Researcher: The target is a DUF4258 domain-containing protein from Gammaproteobacteria, and the binder is a nanobody.

Target sequence: MRPDCSSVIFSGHAVTRMFERSITKEEVMKAVALGEVIRFYPDDRPHPSYLMLWKGQGRVLHVVLARDEGTGACYIITVYQPSLEIWDSDYRNRRK

Starting nanobody: QVQLQESGGGLVQPGGSLRLSCAASGFTIGDYPMYWVRQAPEKGLEWVSTIFSGGGNPYYKDSVKGRFTVSRDNAKNTLYLQMNSLKPEDAAQYYCATINYEGVRKEYRGQGTQVTVSS

In silico complex, binder last:
């Protein structure tokens, strides 16, 4: 179920959030390639969307991307560090 | 507060044109993927077009490709849908939308604007 991205396109929003949050392009590329898919939205249009979880280098990231199934292009929609105020300690499920 | 308000709908003859507008507030449309969706009577919600933030060409449902053009004006925080060569099957309530993926995925839609194509 992992998105196989032949290319990665960063939105202006994602770049702005990376700058604001001090998240590097290298970290996002690792999250895309090696991260865990914790949510899958197969009915998103035009392309299915994925929420990726990456834990590494003392940091936890969530990366949201949409993958064009025809070309393999992946559009990075947003990137953030999940907060334990919202997420459980595994960063996979929201707290209740 | 995220708000979306569509306008520009109306009655046209087949082959005619309309330009829909979607005024957004509470967020910057240039920062998010923006969608046009439509709903005809007795039908479900149907995706029409998406424009992603950043680079890349917009995407269209096959049946509207070449006839519809999505665009946005970031200075006015407004999304547009230019609809040319309208057909009876394009008649629907048109909504603009965006999705917030941080935390729980949540879709935001306006109230819609009606497009009627008379035969």
């Amino acid at each position: 179920m992992r998105p196989d991205c032949s290319s990665v396109i960063f939105s202006g929003h994602a770049v702005t959030r990376m700058f604001e949050r001090s998240i590097t392009k290298e970290e996002v590329m690792k999250a895309v390639a090696l991260g865990e898919v914790i949510r899958f939205y197969p009915d998103d249009r035009p392309h299915p969307s994925y929420l990726m979880l990456w834990k590494g280098q003392g940091r936890v990231l969530h990366v949201v991307l949409a993958r064009d199934e025809g070309t393999g292009a992946c559009y990075i929609i947003t990137v953030y560090q999940p907060s334990l105020e919202i997420w459980d300690s595994d960063y996979r499920n929201r707290r209740k | 507060q995220v708000q979306l308000q569509e306008s520009g709908g109306g009655l046209v003859q087949p082959g005619g044109s309309l330009r829909l507008s979607c005024a957004a507030s509470g967020f910057t449309i240039g920062d998010y993927p923006m969608y046009w969706v439509r709903q005809a009577p007795e039908k479900g919600l149907e995706w029409v077009s998406t424009i992603f933030s950043g680079g890349g060409n917009p995407y269209y449902k096959d049946s509207v490709k070449g006839r519809f053009t999505v665009s946005r004006d970031n200075a006015k925080n407004t999304l547009y849908l230019q609809m040319n060569s309208l057909k009876p099957e394009d008649a629907a309530q048109y909504y603009c939308a965006t999705i917030n993926y941080e935390g729980v995925r949540k879709e935001y839609r306006g109230q819609g604007t009606q497009v009627t194509v008379s035969s």

What does the binding site look like?

Modeller: It spans a helical stretch bearing H13, R17 and R21, a strand surface that includes Y41, S49, V64, I77, T78 and Y80, and loops carrying D44 to H47, I86, W87 and R94. Numbering is sequential along each chain, with no antibody scheme. All structures and outcomes here are computed rather than measured, so real binding may differ.

Researcher: Suppose someone makes the change Y101->V in the nanobody's CDR3. Would that be an upgrade for binding?

Modeller: No, a large predicted downgrade. Y101 lies against the target's Y41, S49, V64 and I77 and hydrogen bonds to D44 and S49. With valine, no reliable bound arrangement emerges. Its short, branched side chain probably cannot cover the surface that the ring does.

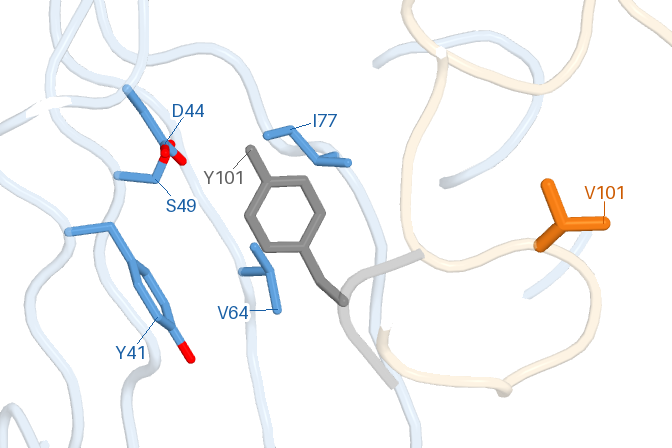
Y101->V laid onto the earlier pose near target Y41, D44, S49, V64 and I77, with the old side chain gray, the new one orange and target residues blue. These views use one predicted model apiece and draw its polar contacts as dashes; the text counts only contacts that most of the models share.

Researcher: Rate D31->E in CDR1: helps, hurts, or neutral?

Modeller: Neutral, as predicted. D31 rests against target H13, while glutamate makes a backbone hydrogen bond to H13 and a salt bridge with R17. Meanwhile binder F52 loses contact with target H47, A66 and Y75, which may cancel the gain. The starting design remains the current lead.

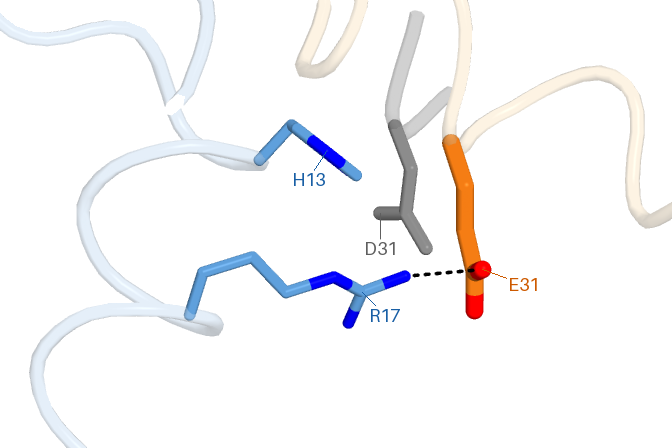
D31->E with target H13 and R17.

Researcher: Does E102->D in CDR3 improve binding to the target?

Modeller: Yes, it is predicted to, and this variant becomes the current lead. Glutamate pairs with target R21, hydrogen bonds to T78 and touches Y80. Aspartate gives up Y80 but bridges both R17 and R21 and hydrogen bonds to H13 and T78. Being one carbon shorter seems to place the charge better. Nearby, binder G103 gains a backbone hydrogen bond to target W87.

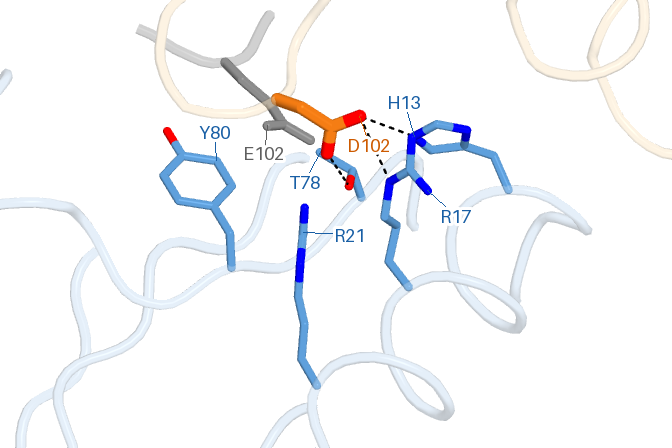
E102->D with target H13, R17, R21, T78 and Y80.

Researcher: Suppose V104->G goes into CDR3. Is that an upgrade?

Modeller: No, a modelled downgrade. Valine sits against target R94, whereas glycine only grazes Y80 and R94, and the bond from binder G103 to target W87 disappears. Removing the side chain probably costs packing and loosens the loop.

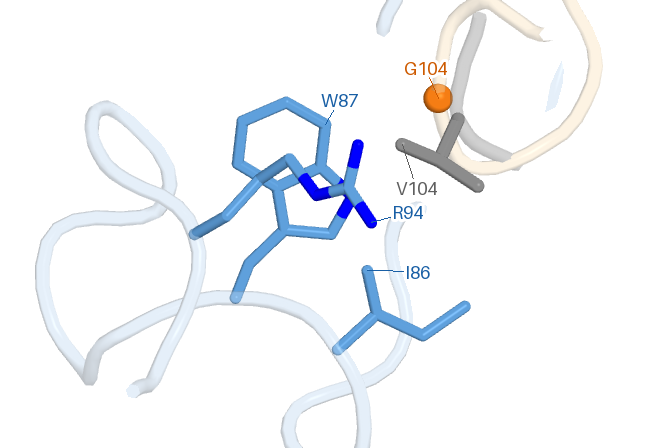
V104->G with target I86, W87 and R94.

Researcher: Rate F52->T in CDR2: helps, hurts, or neutral?

Modeller: It helps in the prediction and is carried forward. Phenylalanine touches target P46, but threonine has no consistent partner. Binder Y32 also loses contact with target H13, and binder Y59 its packing against target H47. These losses don't explain the improvement.

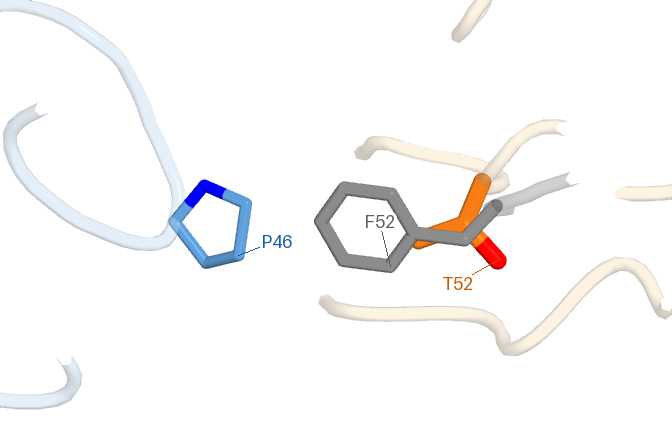
F52->T with target P46.

Researcher: Does Y59->N in CDR2 improve binding?

Modeller: No, it makes predicted binding worse. Both side chains touch target P46, so the partner is unchanged. Aromatic rings stack well against proline, and a small polar amide may be a poor substitute.

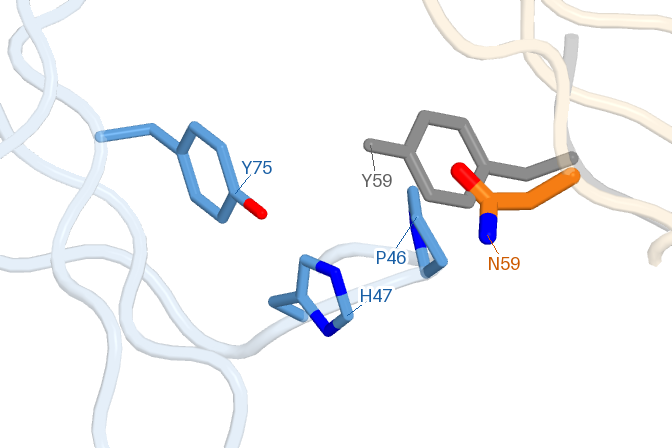
Y59->N with target P46, H47 and Y75.

Researcher: Suppose someone swaps in Y101->D. Would that be an upgrade?

Modeller: No, a steep downgrade is expected. In the current lead, tyrosine hydrogen bonds to target D44 and covers V64 and I77. Aspartate keeps only V64, and binder D102 loses its bond to target H13. A negative charge is probably unwelcome beside hydrophobic side chains and the acidic D44.

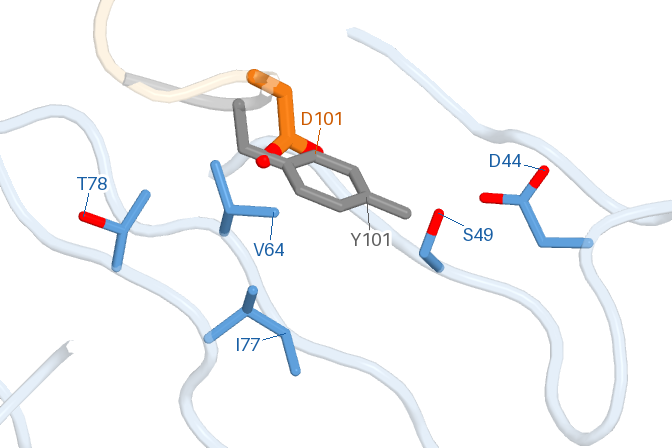
Y101->D with target D44, S49, V64, I77 and T78.

Researcher: Rate D102->M: helps, hurts, or neutral?

Modeller: It hurts badly in the prediction, leaving no trustworthy placement for the nanobody. Methionine is uncharged and largely nonpolar, so it cannot reproduce aspartate's salt bridges to target R17 and R21 and is ill suited to bonding with H13 and T78. That is the likely cause.

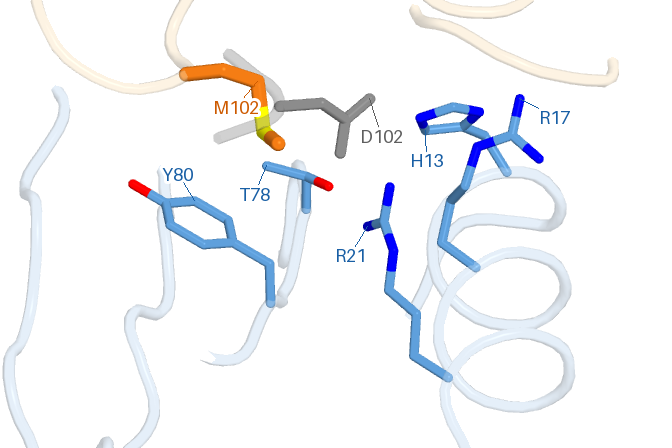
D102->M with target H13, R17, R21, T78 and Y80.

Researcher: Does D102->G improve binding?

Modeller: No, computed binding is far worse, and the complex is again uncertain. Glycine offers the target's arginines no side chain at all. Since both a longer and a smaller residue fare badly, the missing carboxylate is a better explanation than crowding.

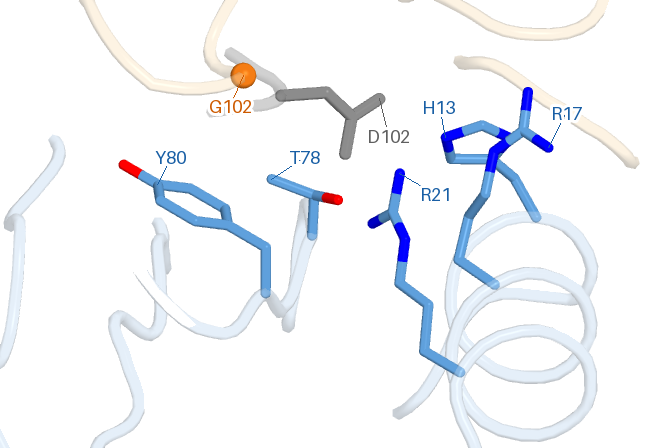
D102->G with target H13, R17, R21, T78 and Y80.

Researcher: Suppose Y101->L and D102->N go in together. Is that an upgrade?

Modeller: No, a large predicted downgrade, without a dependable binding mode. Leucine stays hydrophobic but has no ring to lay over target V64 and I77. Asparagine has aspartate's shape without its charge for R17 and R21. Either change, or both, could be responsible.

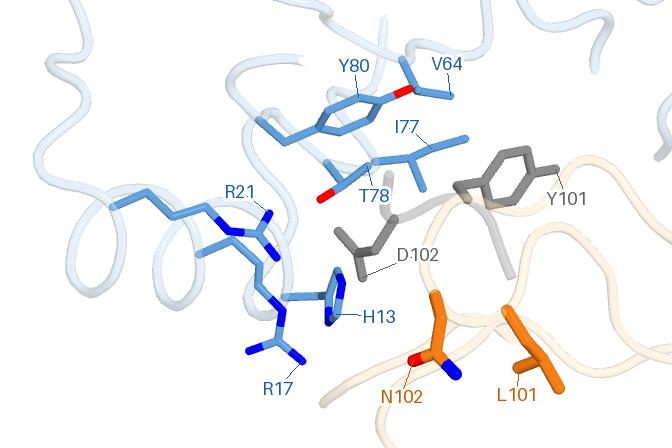
Y101->L and D102->N laid onto the earlier pose, with target H13, R17, R21, V64, I77, T78 and Y80.

Researcher: Rate Y35->D in CDR1 combined with D102->H: helps, hurts, or neutral?

Modeller: The pair is expected to hurt severely, and no convincing complex forms. Binder Y35 only brushes target R45, while histidine at 102 removes the negative charge facing R17 and R21. Earlier variants make position 102 the natural suspect, but this one cannot separate the two changes.

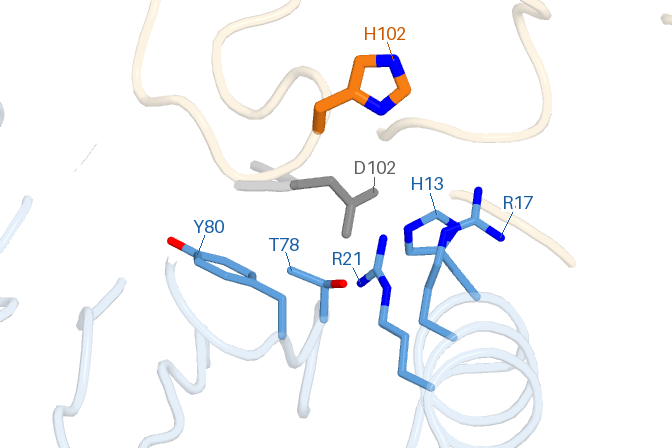
D102->H laid onto the earlier pose, with target H13, R17, R21, T78 and Y80.

Researcher: Does V104->D improve binding?

Modeller: No, it makes modelled binding far worse. Valine in the current lead nestles against target I86 and R94. An acid might seem a good partner for that arginine, yet the nanobody has no reliable placement. A short, charged side chain may be costly to bury beside I86.

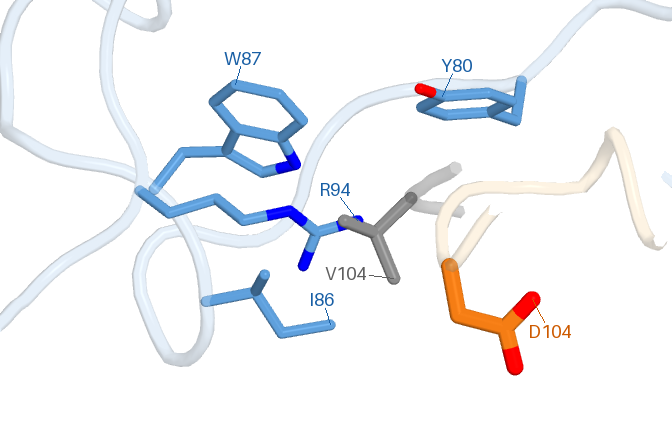
V104->D with target Y80, I86, W87 and R94.

Researcher: Suppose someone combines P33->N in CDR1 with S53->T in CDR2. Would that be an upgrade?

Modeller: Yes, a predicted upgrade, and both join the current lead. Neither residue at 33 holds a steady target contact, and position 53 merely shifts from skimming target H13 to skimming S11. The contacts don't account for the gain, and neither change can take the credit alone.

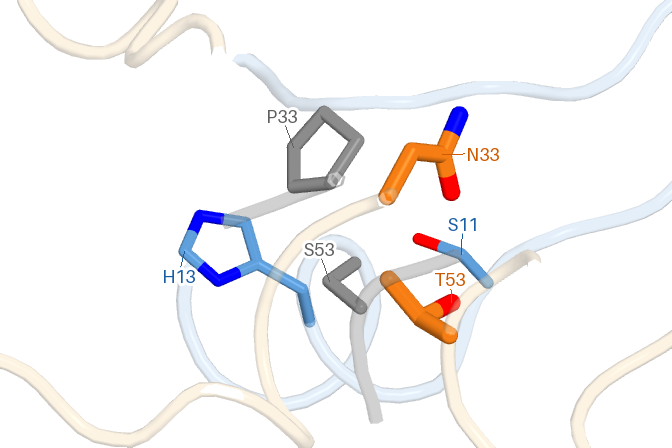
P33->N and S53->T with target S11 and H13.

Researcher: Rate V104->Q: helps, hurts, or neutral?

Modeller: Neutral in the prediction, so valine stays. Glutamine keeps the contact with target I86 and trades packing against R94 for a hydrogen bond to it. Polarity seems tolerable here if the side chain is uncharged and still reaches I86.

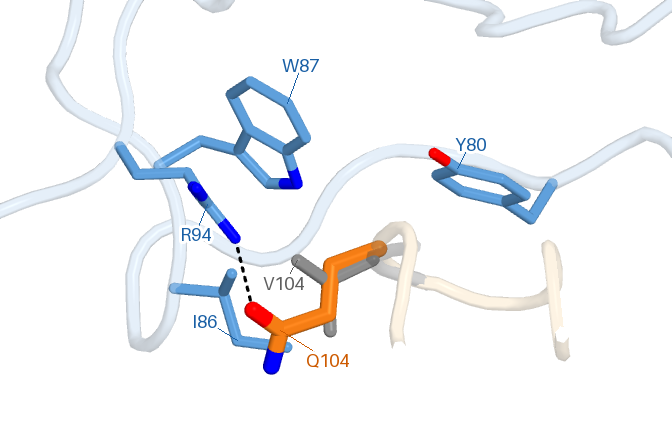
V104->Q with target Y80, I86, W87 and R94.

Researcher: Does Y35->A together with Y59->R improve binding?

Modeller: No, predicted binding is far worse, with no credible docked arrangement. The variant removes one ring at the fringe of target R45 and another lying on P46. Arginine also brings positive charge toward a loop that already carries R45, but the share of each change is unknown.

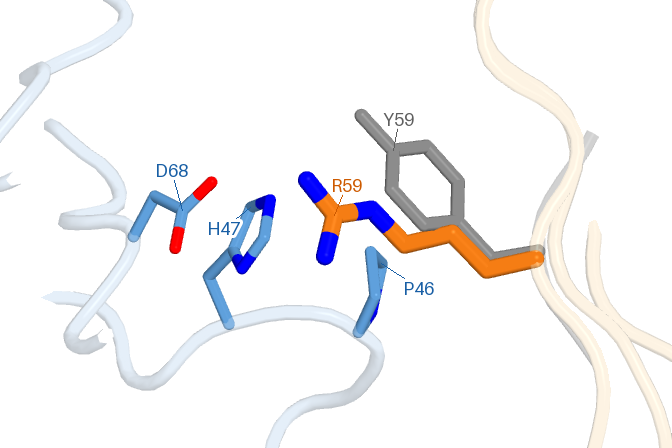
Y59->R laid onto the earlier pose, with target P46, H47 and D68.

Researcher: Suppose T50->W goes into CDR2. Is that an upgrade?

Modeller: No, a computed downgrade. Threonine hydrogen bonds to the backbone of target R45 and touches P46. Tryptophan leans on both but loses the bond, and binder D102 loses its bond to target H13 and its packing against T78. The bulky ring may nudge the nanobody out of position.

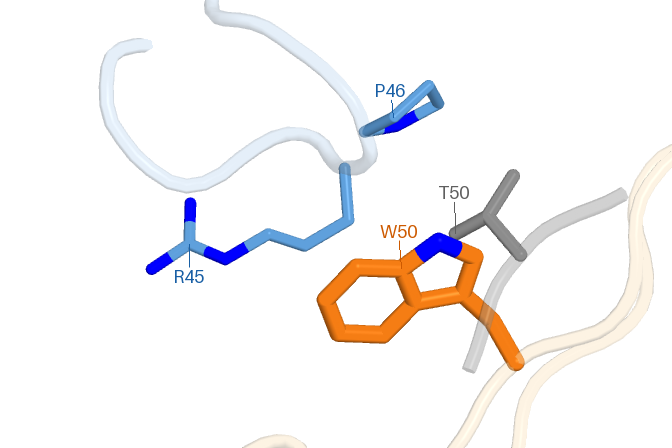
T50->W with target R45 and P46.

Researcher: Rate G103->W in CDR3: helps, hurts, or neutral?

Modeller: Neutral, as modelled, so glycine stays. Tryptophan preserves the backbone hydrogen bond to target W87 and adds contact with R21 and Y80. There appears to be room for a large side chain, but filling it brings no clear benefit.

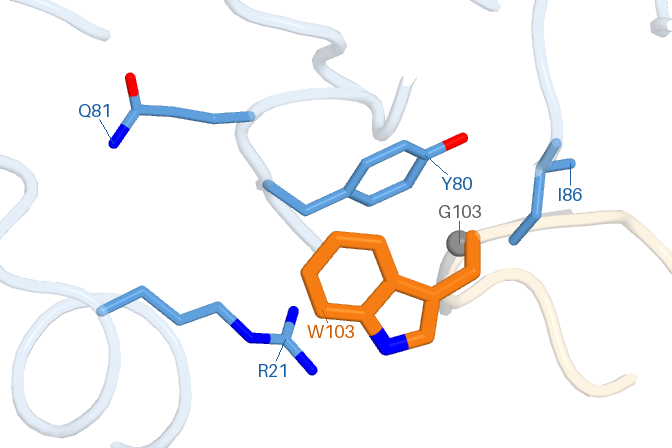
G103->W with target R21, Y80, Q81 and I86.

Researcher: Does T50->Q improve binding?

Modeller: No, it is expected to make binding worse. Glutamine touches target R45 and P46 but lacks threonine's bond to the R45 backbone. Binder Y35 picks up a bond to that backbone, apparently without compensating. As with tryptophan, a larger residue seems to fit less well than the compact threonine.

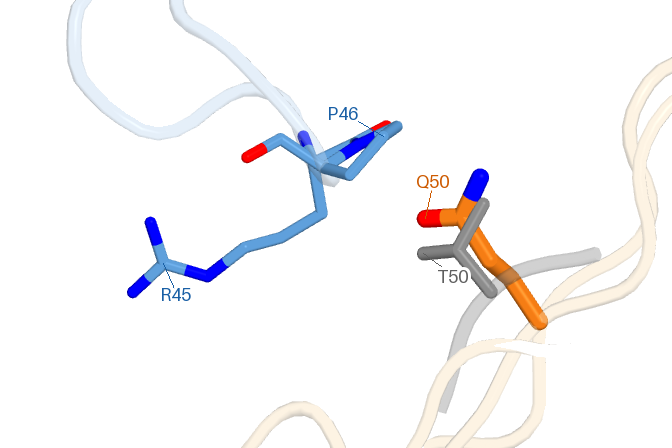
T50->Q with target R45 and P46.

Researcher: Suppose someone swaps in Y101->W. Would that be an upgrade?

Modeller: Yes, a predicted upgrade, and it becomes the current lead. Tryptophan gives up tyrosine's hydrogen bond to target D44, keeps V64 and I77, and extends over Y41 and S49. Broad aromatic coverage of these strands seems to matter more than that bond.

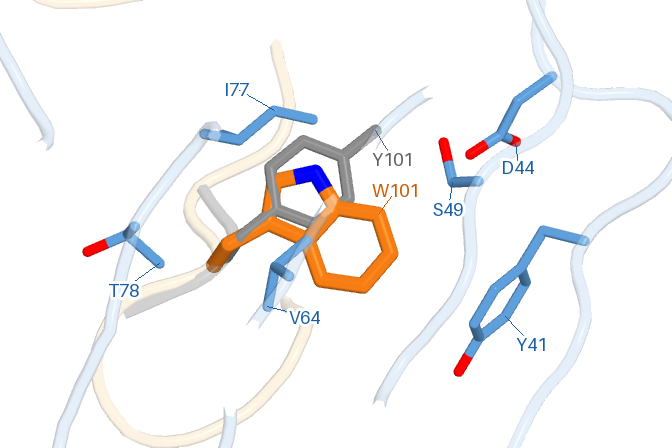
Y101->W with target Y41, D44, S49, V64, I77 and T78.

Researcher: Which design comes out best overall?

Modeller: The one carrying P33->N, F52->T, S53->T, Y101->W and E102->D. Its predicted binding is far better than the starting design's, and its interface is modelled with confidence.

Final nanobody: QVQLQESGGGLVQPGGSLRLSCAASGFTIGDYNMYWVRQAPEKGLEWVSTITTGGGNPYYKDSVKGRFTVSRDNAKNTLYLQMNSLKPEDAAQYYCATINWDGVRKEYRGQGTQVTVSS

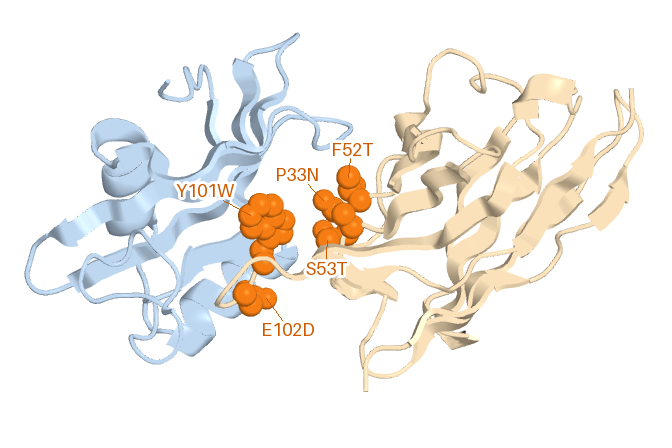
The final complex, with the target pale blue, the binder pale orange and side chains that differ from the start as orange spheres.

Researcher: What does this target want from a binder?

Modeller: The predictions favor two neighboring anchors in CDR3. Position 101 suits a large aromatic, with tryptophan the best of those tried, spread over target Y41, S49, V64 and I77. Position 102 suits an acid, preferably aspartate, paired with target R17 and R21 and hydrogen bonded to H13 and T78.

Around them, the backbone of binder G103 bonds to target Y80 and W87, and an uncharged valine or glutamine at 104 meets target I86 and R94. On the target's R45 and P46 loop, the predictions favor a small hydrogen-bonding threonine at binder position 50 and a tyrosine ring at 59. Threonine is preferred to phenylalanine at 52, for unclear reasons. Binder W47 also lies on that loop, binder Y32 touches target H13, and binder R105 pairs with target D44, though no variant tests those three.

The predictions argue against small or charged residues at 101, losing the acid at 102, glycine or aspartate at 104, larger side chains at 50 and removing the ring at 59. Extra contacts alone, as at 31 and 103, need not improve expected binding.